# A minibinder for Leptospira shikimate dehydrogenase

The binder covered a surface of Leptospira shikimate dehydrogenase formed mostly by loops, where nonpolar patches lay among polar and charged side chains. The starting design was an 83-residue minibinder with three helices. All structures and binding effects were computed, not measured, and may be mistaken.

Target sequence: MKTKTNQSVKTFGIVGFPLSHSLSPLIHNSIYKDRNINASYLVFETQNLNVEKIQEFRNSGILGLSVTIPHKETAFTLADKADDTSRIMKASNTLLIGPDSTYAYNTDGEGAYHSILEFSPESLKTGKVVILGSGGSARGIAFSLAVSGKIQNLLVCSRNEITAKEICLLVTKNSNVKAEPISQDVLLTRKEEISLVIHTTPLGMKGQSPGPYLPEDFFNSNMTLFDIVYNPLETPLVKTAQKAGAKIIPGSEMLLYQAMKQFELFTGISPNAEDIIKTRERLSKALENR

Starting binder: NEEEVKELAEQLESVREQLLKFEEEDFSGTGSGDEEEEKEVKALLKKGMDLLAKYEKAAKDLGDPETAAKFADDFIYFFSFFI

Here is the predicted structure of the unmutated complex.
Amino acid sequence: MKTKTNQSVKTFGIVGFPLSHSLSPLIHNSIYKDRNINASYLVFETQNLNVEKIQEFRNSGILGLSVTIPHKETAFTLADKADDTSRIMKASNTLLIGPDSTYAYNTDGEGAYHSILEFSPESLKTGKVVILGSGGSARGIAFSLAVSGKIQNLLVCSRNEITAKEICLLVTKNSNVKAEPISQDVLLTRKEEISLVIHTTPLGMKGQSPGPYLPEDFFNSNMTLFDIVYNPLETPLVKTAQKAGAKIIPGSEMLLYQAMKQFELFTGISPNAEDIIKTRERLSKALENR
Amino acid sequence: NEEEVKELAEQLESVREQLLKFEEEDFSGTGSGDEEEEKEVKALLKKGMDLLAKYEKAAKDLGDPETAAKFADDFIYFFSFFI
Repeated sequence: MKTKTNQSVKTFGIVGFPLSHSLSPLIHNSIYKDRNINASYLVFETQNLNVEKIQEFRNSGILGLSVTIPHKETAFTLADKADDTSRIMKASNTLLIGPDSTYAYNTDGEGAYHSILEFSPESLKTGKVVILGSGGSARGIAFSLAVSGKIQNLLVCSRNEITAKEICLLVTKNSNVKAEPISQDVLLTRKEEISLVIHTTPLGMKGQSPGPYLPEDFFNSNMTLFDIVYNPLETPLVKTAQKAGAKIIPGSEMLLYQAMKQFELFTGISPNAEDIIKTRERLSKALENR
Repeated sequence: NEEEVKELAEQLESVREQLLKFEEEDFSGTGSGDEEEEKEVKALLKKGMDLLAKYEKAAKDLGDPETAAKFADDFIYFFSFFI
């Protein structure tokens, strides 16, 4: 009698520490079910990510990993090859594990770019883009926008002049985009120039400070706000922008689209429109229940 | 014990409040963004991650894993903005 095993099941997962409730398994596994893909996406709570741990994953048949804190920088360092975004960030949220090599990828910035393309592509061209904040998320988003060929002008709003200037130099070194740091006071006087506001700080998270202050009359109906905070989805900044009639890109879209790129990297299959719509709905419900 | 879990949660909230203060200062015009500030942020992040590991373990020992996991996920997401 022949006994068949599930050894042909492709296995992926997410690695981090601590790591108890990630939304990534919901995203990946639901598409695997919908599309009849013979794959599984697991959670690997891993305190120490090192060469030996990567080899353990490889020997266990793990083909790819999403990477979250605290391992994004280590994942980049451990990889044999990396995409341009990972090199710029010196951090990766994705590892592809081959038989004898490991490739690092960073899908966060691309996730934000595709979220904008889905919801408000015109906002990339009709005015200037301003990023609020100058941390890691801001850097990755700025790079992805810079190399997209879709924007001409970028403003980075942060009083951290060192990191804001670093982002602007990064943009001008890698593209024809004009980039400059801007203070909040000056930004308020230049609101007529702005078509897209991207908020990249943790201000406005549930139970936290109310978020970056922009007065109610800053926003208008020709603007788009992309607030990458998704807990809650309706941050104070989102509520302010909604009241002024601005278009809103929810922060959960970045989470969705960064995972869609990971799904494609892992499986070799491009998500279709139905995959995206169904997964967006599942993600929205999961976030409401948090 | 329950008091240990409460104390760890309070320390985590204190770390988050301090990190948020740096973010707020960036928008209020009082922050400097110098190398000393970056070292403080890095130290707070390390402290926060160490506290989070202790919290998750202590709360699991008390048998309320769902509440502990939601609390921990909020901090994991919060800390991810700084990396």

Each design was made from, and compared with, the best design so far. Swapped positions belong to the binder.

## 1. Position 57

The swap was K to I at position 57, in helix 2, where the lysine had no steady target contact. Predicted binding was stronger, and the swap was kept. I57 packed against target F17, probably because a branched hydrocarbon suits an aromatic face better than a flexible, charged chain.

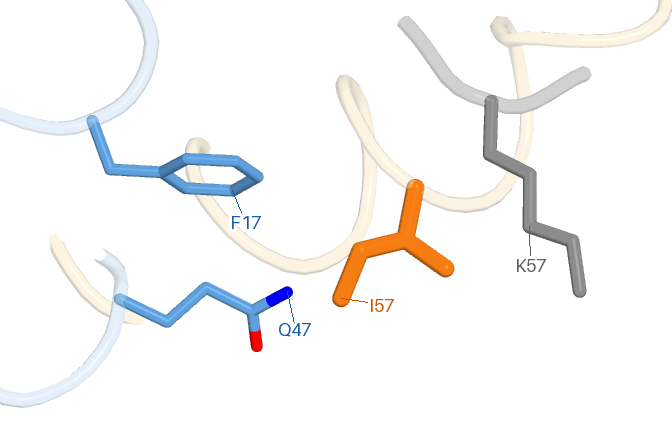
K to I at position 57 near target F17 and Q47, with the old side chain gray, the new one orange and target residues blue. In every panel, a dashed line is a polar contact in that particular model; some don't hold up in repeat predictions, and the text doesn't count them.

## 2. Positions 70 and 80

Helix 3 received K to Y at position 70 and S to T at position 80, which had grazed target H21 and S137, respectively. Predicted affinity was much lower, and both were discarded. Those contacts stayed marginal, but binder F81 lost its backbone hydrogen bond to target S137. The bulkier threonine may have disturbed its neighbor.

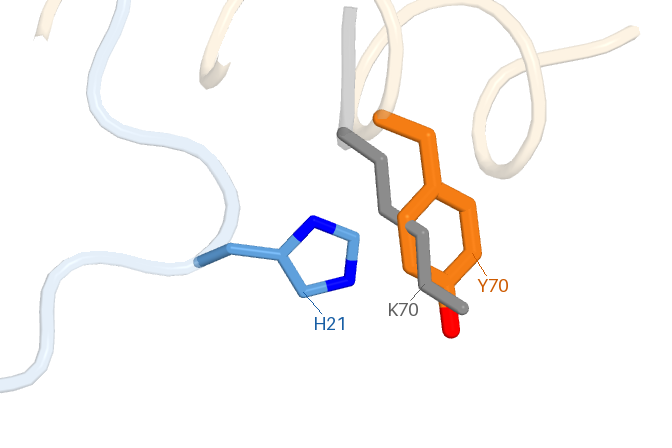
K to Y at position 70 beside target H21.

## 3. Positions 26, 77 and 79

The swaps were D to L at position 26, Y to H at position 77 and F to P at position 79. D26 had formed a salt bridge with target R159, Y77 had lain against target M205 and Y230, and F79 had brushed target I69. The modelled interaction got weaker, so none was retained. The binder sat differently, with H77 reaching target L23 and R290 and P79 meeting target V229 and Y230. Proline may have distorted helix 3.

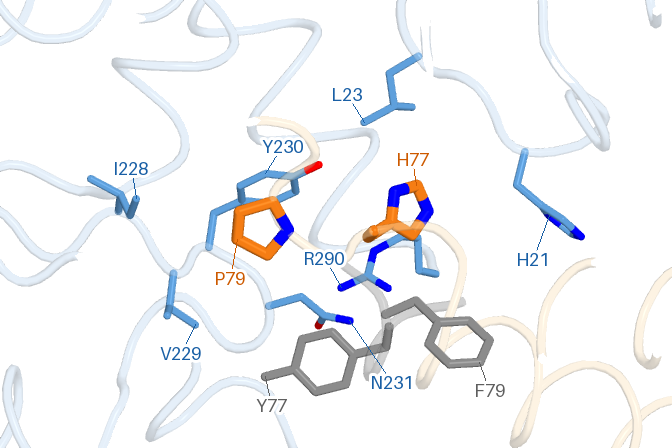
Y to H at position 77 and F to P at position 79 near target V229, Y230 and R290, with the old binder laid onto the new pose.

## 4. Positions 57 and 73

I to Q at position 57 accompanied D to L at position 73. I57 had touched target F17, while D73 had contacted target H21 and paired with R290. This design was predicted to bind far more weakly and was dropped. Q57 made no lasting contact, and L73 kept both neighbors but could form no salt bridge. Either loss could have mattered.

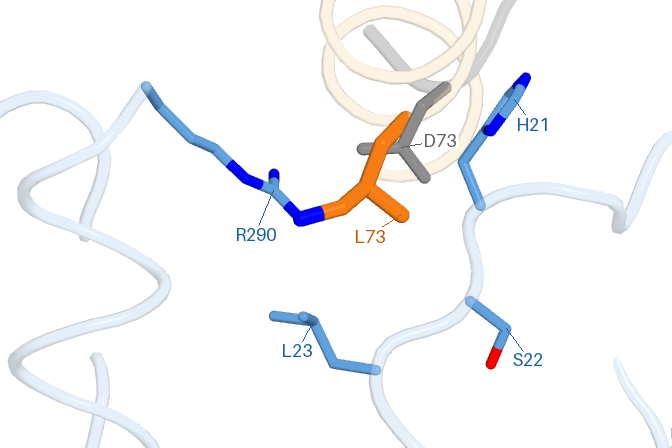
D to L at position 73 near target H21 and R290.

## 5. Positions 22 and 38

F to L at position 22 and E to Y at position 38 replaced residues that had skimmed target R159 and T163, respectively. Predicted binding was weaker, and the pair was set aside. Y38 rested on target T163, while L22 had no steady partner. The contacts gave no clear explanation.

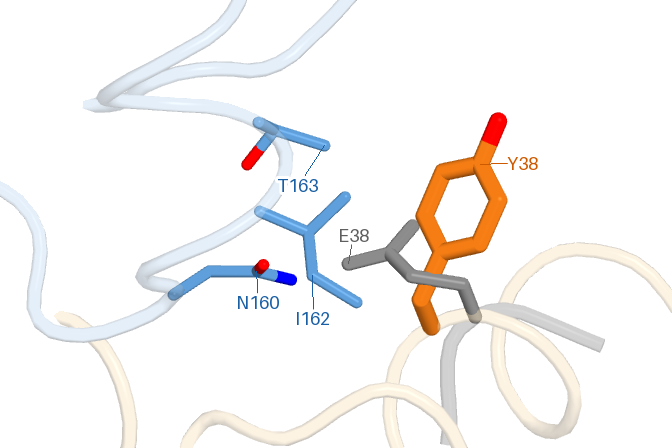
E to Y at position 38 near target N160, I162 and T163.

## 6. Position 77

The swap was Y to F at position 77. The tyrosine had packed against target M205 and Y230 and hydrogen-bonded to the backbone of target I228 and Y230. Predicted affinity was higher, and F77 was carried forward. It lost those bonds but kept the packing and added target V229. The hydroxyl's bonds may not have repaid the cost of removing it from water.

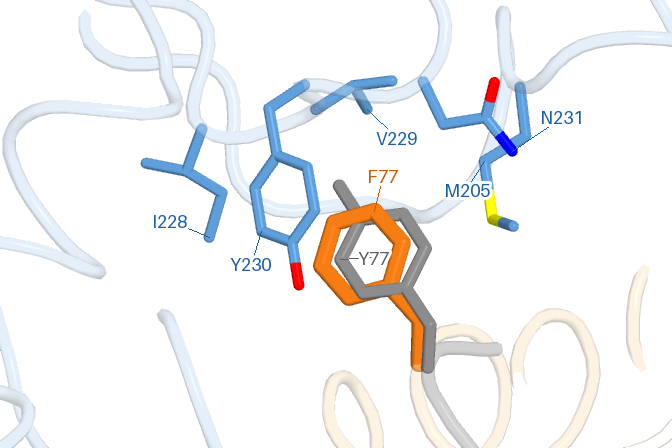
Y to F at position 77 among target M205, I228, V229 and Y230.

## 7. Positions 26, 28 and 56

This design combined D to L at position 26, S to T at position 28 and E to S at position 56. D26 had grazed target R159, S28 had no regular partner, and E56 had touched target F17 and P18 near the like-charged E45. The modelled interaction got much weaker, and all three were rejected. L26 lay against target S158, R159 and L203, T28 brushed target Q184, and S56 kept its packing. Helix 3 lost contacts with target H21 and N231, suggesting a disturbance beyond the swapped sites.

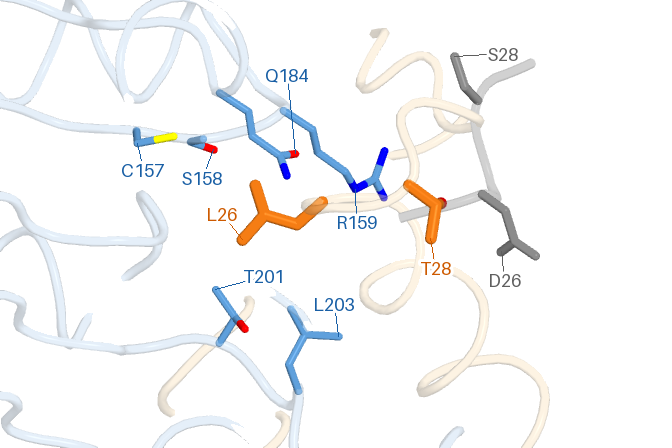
D to L at position 26 and S to T at position 28 near target R159, Q184 and L203, with the old binder laid onto the new pose.

## 8. Positions 6, 56 and 78

The swaps were K to E at position 6, E to S at position 56 and F to L at position 78. K6 had no steady contact, E56 again sat near target E45, and F78 had touched target P202 and M205. The binder was predicted to bind more tightly, and all three were kept. E6 stayed free, while S56 and L78 preserved the packing. Relief of repulsion from target E45 may have helped, although S56 was also in design 7 and was never tested alone.

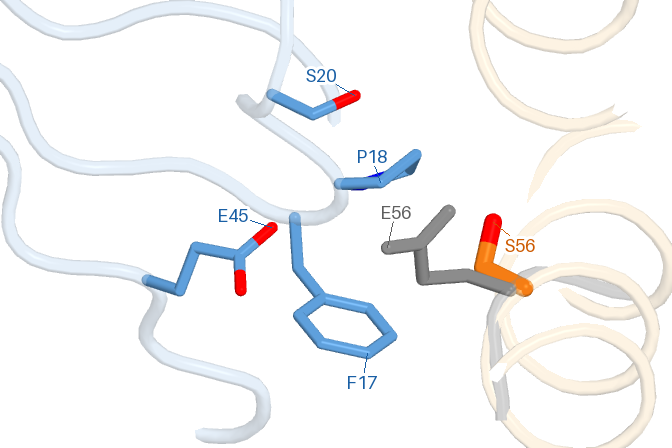
E to S at position 56 near target F17, P18 and E45.

## 9. Positions 27 and 38

F to W at position 27 came with E to L at position 38. F27 had touched target Y213, and E38 had contacted target T163 and hydrogen-bonded to N160. Predicted affinity was about the same, and neither was adopted. W27 spread across target L132, L203 and their neighbors, while L38 met target I162 and T163. Lost hydrogen bonds to target R159 and N160 may have offset this.

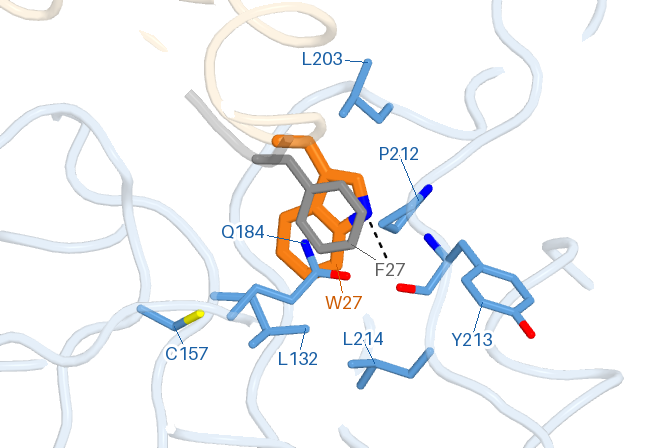
F to W at position 27 among target L132, Q184, L203 and Y213.

## 10. Positions 24, 66 and 80

The swaps were E to N at position 24, E to Q at position 66 and S to G at position 80. E24 had rested on target L203, E66 had hydrogen-bonded to target H21, and S80 had skimmed target I69 and S137. Predicted binding was weaker, so these were dropped. N24 and G80 kept similar contacts, but Q66 lost its bond, and bonds to target R159 and N160 disappeared. Glycine may also have loosened helix 3.

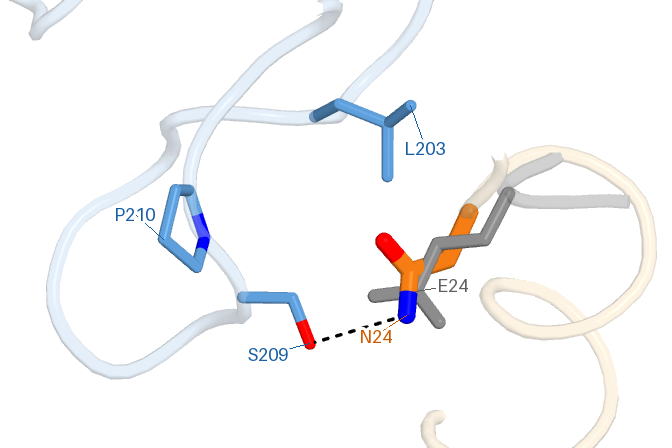
E to N at position 24 near target L203, S209 and P210.

## 11. Position 27

F to W at position 27 was tried alone, replacing the ring that touched target Y213. The modelled interaction was essentially unchanged, and F27 stayed. W27 again packed widely and hydrogen-bonded to target Q184 and Y213, while binder D26 exchanged its backbone pairing with target R159 for other bonds. Extra bulk apparently brought no net benefit.

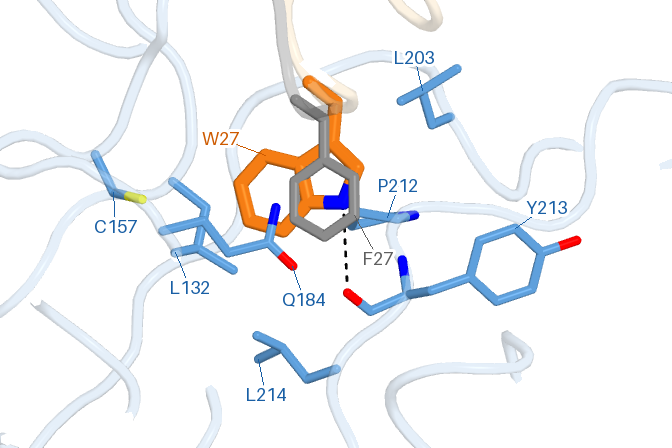
F to W at position 27 near target L132, Q184 and Y213.

## 12. Position 33

G to M at position 33 altered a binder loop residue that had grazed target N160, E161 and I162. Predicted affinity was lower, and glycine was retained. M33 touched target N160 and bonded to the R159 backbone, while binder G29 lost its bond to that arginine. The loop may have needed glycine's flexibility.

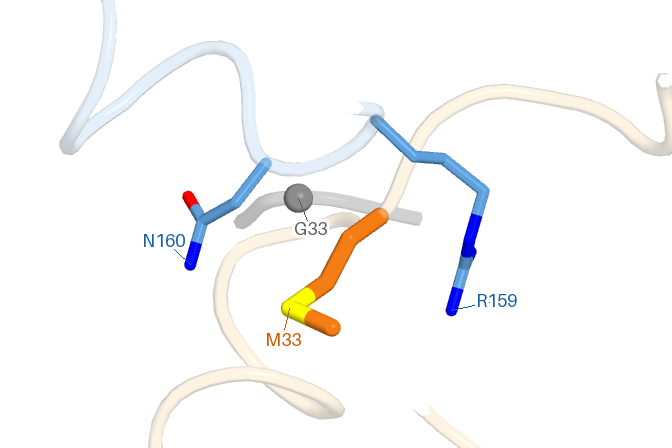
G to M at position 33 beside target R159 and N160.

## 13. Positions 26 and 27

D to E at position 26 and F to E at position 27 replaced residues contacting target R159 and Y213, respectively. Predicted binding hardly changed, and neither was kept. Both glutamates lacked steady contacts, suggesting that this end of helix 1 had contributed little.

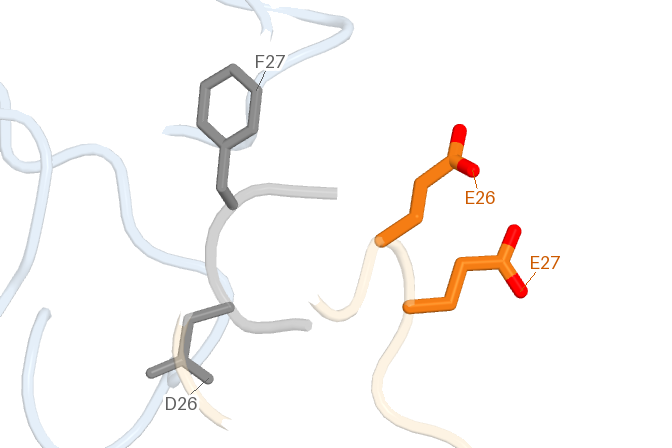
D to E at position 26 and F to E at position 27, with the old binder laid onto the new pose and no target residue close enough to draw.

## 14. Positions 27 and 30

The swaps were F to L at position 27, which had touched target Y213, and T to E at position 30, a loop residue that had brushed target R159. The modelled interaction got stronger, and both were carried forward. L27 nestled against target L132, L203 and Y213, with a backbone hydrogen bond to Q184, while E30 had no steady partner. Leucine may have fitted better than the rings, but its effect was not isolated.

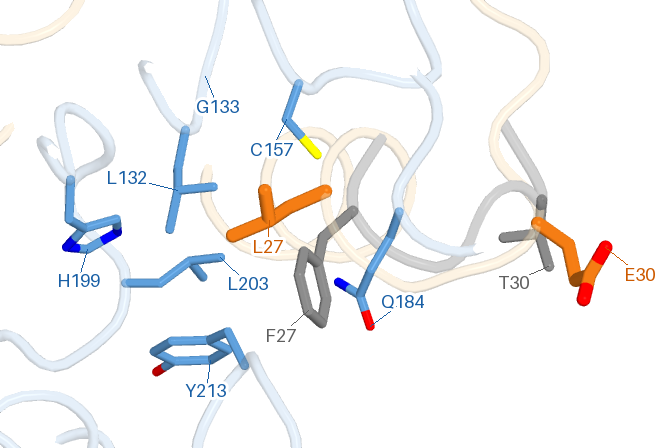
F to L at position 27 and T to E at position 30, with target L132, Q184, L203 and Y213.

## 15. Positions 27, 39 and 83

L to W at position 27 joined K to E at position 39 and I to F at position 83. L27 had packed against target L132, L203 and Y213, K39 had no steady contact, and I83 had touched target K72. The design was predicted to bind much more weakly and was discarded. The binder shifted, and none of the new residues held a contact. Tryptophan had been tolerated earlier, so the other swaps or the combination may have been responsible.

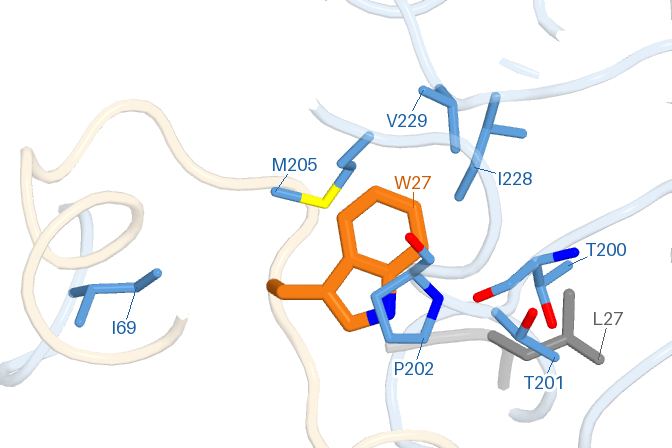
L to W at position 27, with target I69, P202 and M205 drawn and the old binder laid onto the new pose.

## What the predictions favored

Design 14 was the best overall, with far stronger predicted binding than the start and a confidently modelled interface.

Final binder: NEEEVEELAEQLESVREQLLKFEEEDLSGEGSGDEEEEKEVKALLKKGMDLLAKYSIAAKDLGDPETAAKFADDFIFLFSFFI

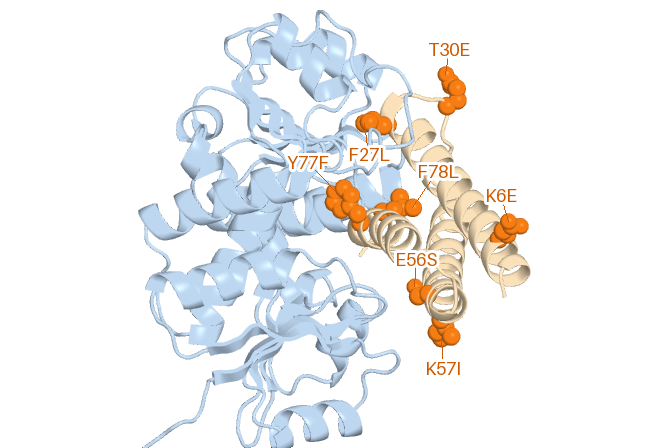
The final complex, with the target pale blue, the binder pale orange and side chains differing from the start as orange spheres.

The predictions favored nonpolar side chains on the target's nonpolar patches. The clearest evidence, from single swaps, was for binder I57 against target F17 and binder F77 against target M205, V229 and Y230. Binder L20, L78, F81 and F82 gathered around target P202, and binder M49, I76 and F79 covered target I69. Leucine at position 27 and a small, neutral residue at position 56 were favored only alongside other swaps.

Polar contacts completed the interface: binder E66 with target H21, D73 with target R290, D74 with target N231, and E38 with target N160. The binder's backbone also bonded to target R159 and S137.

The predictions gave no reward for tryptophan at position 27 and disfavored methionine in place of binder G33. With less certainty, because the swaps came in groups, they argued against proline in helix 3, replacing binder S80, putting leucine at position 26, and removing the acids at positions 66 and 73.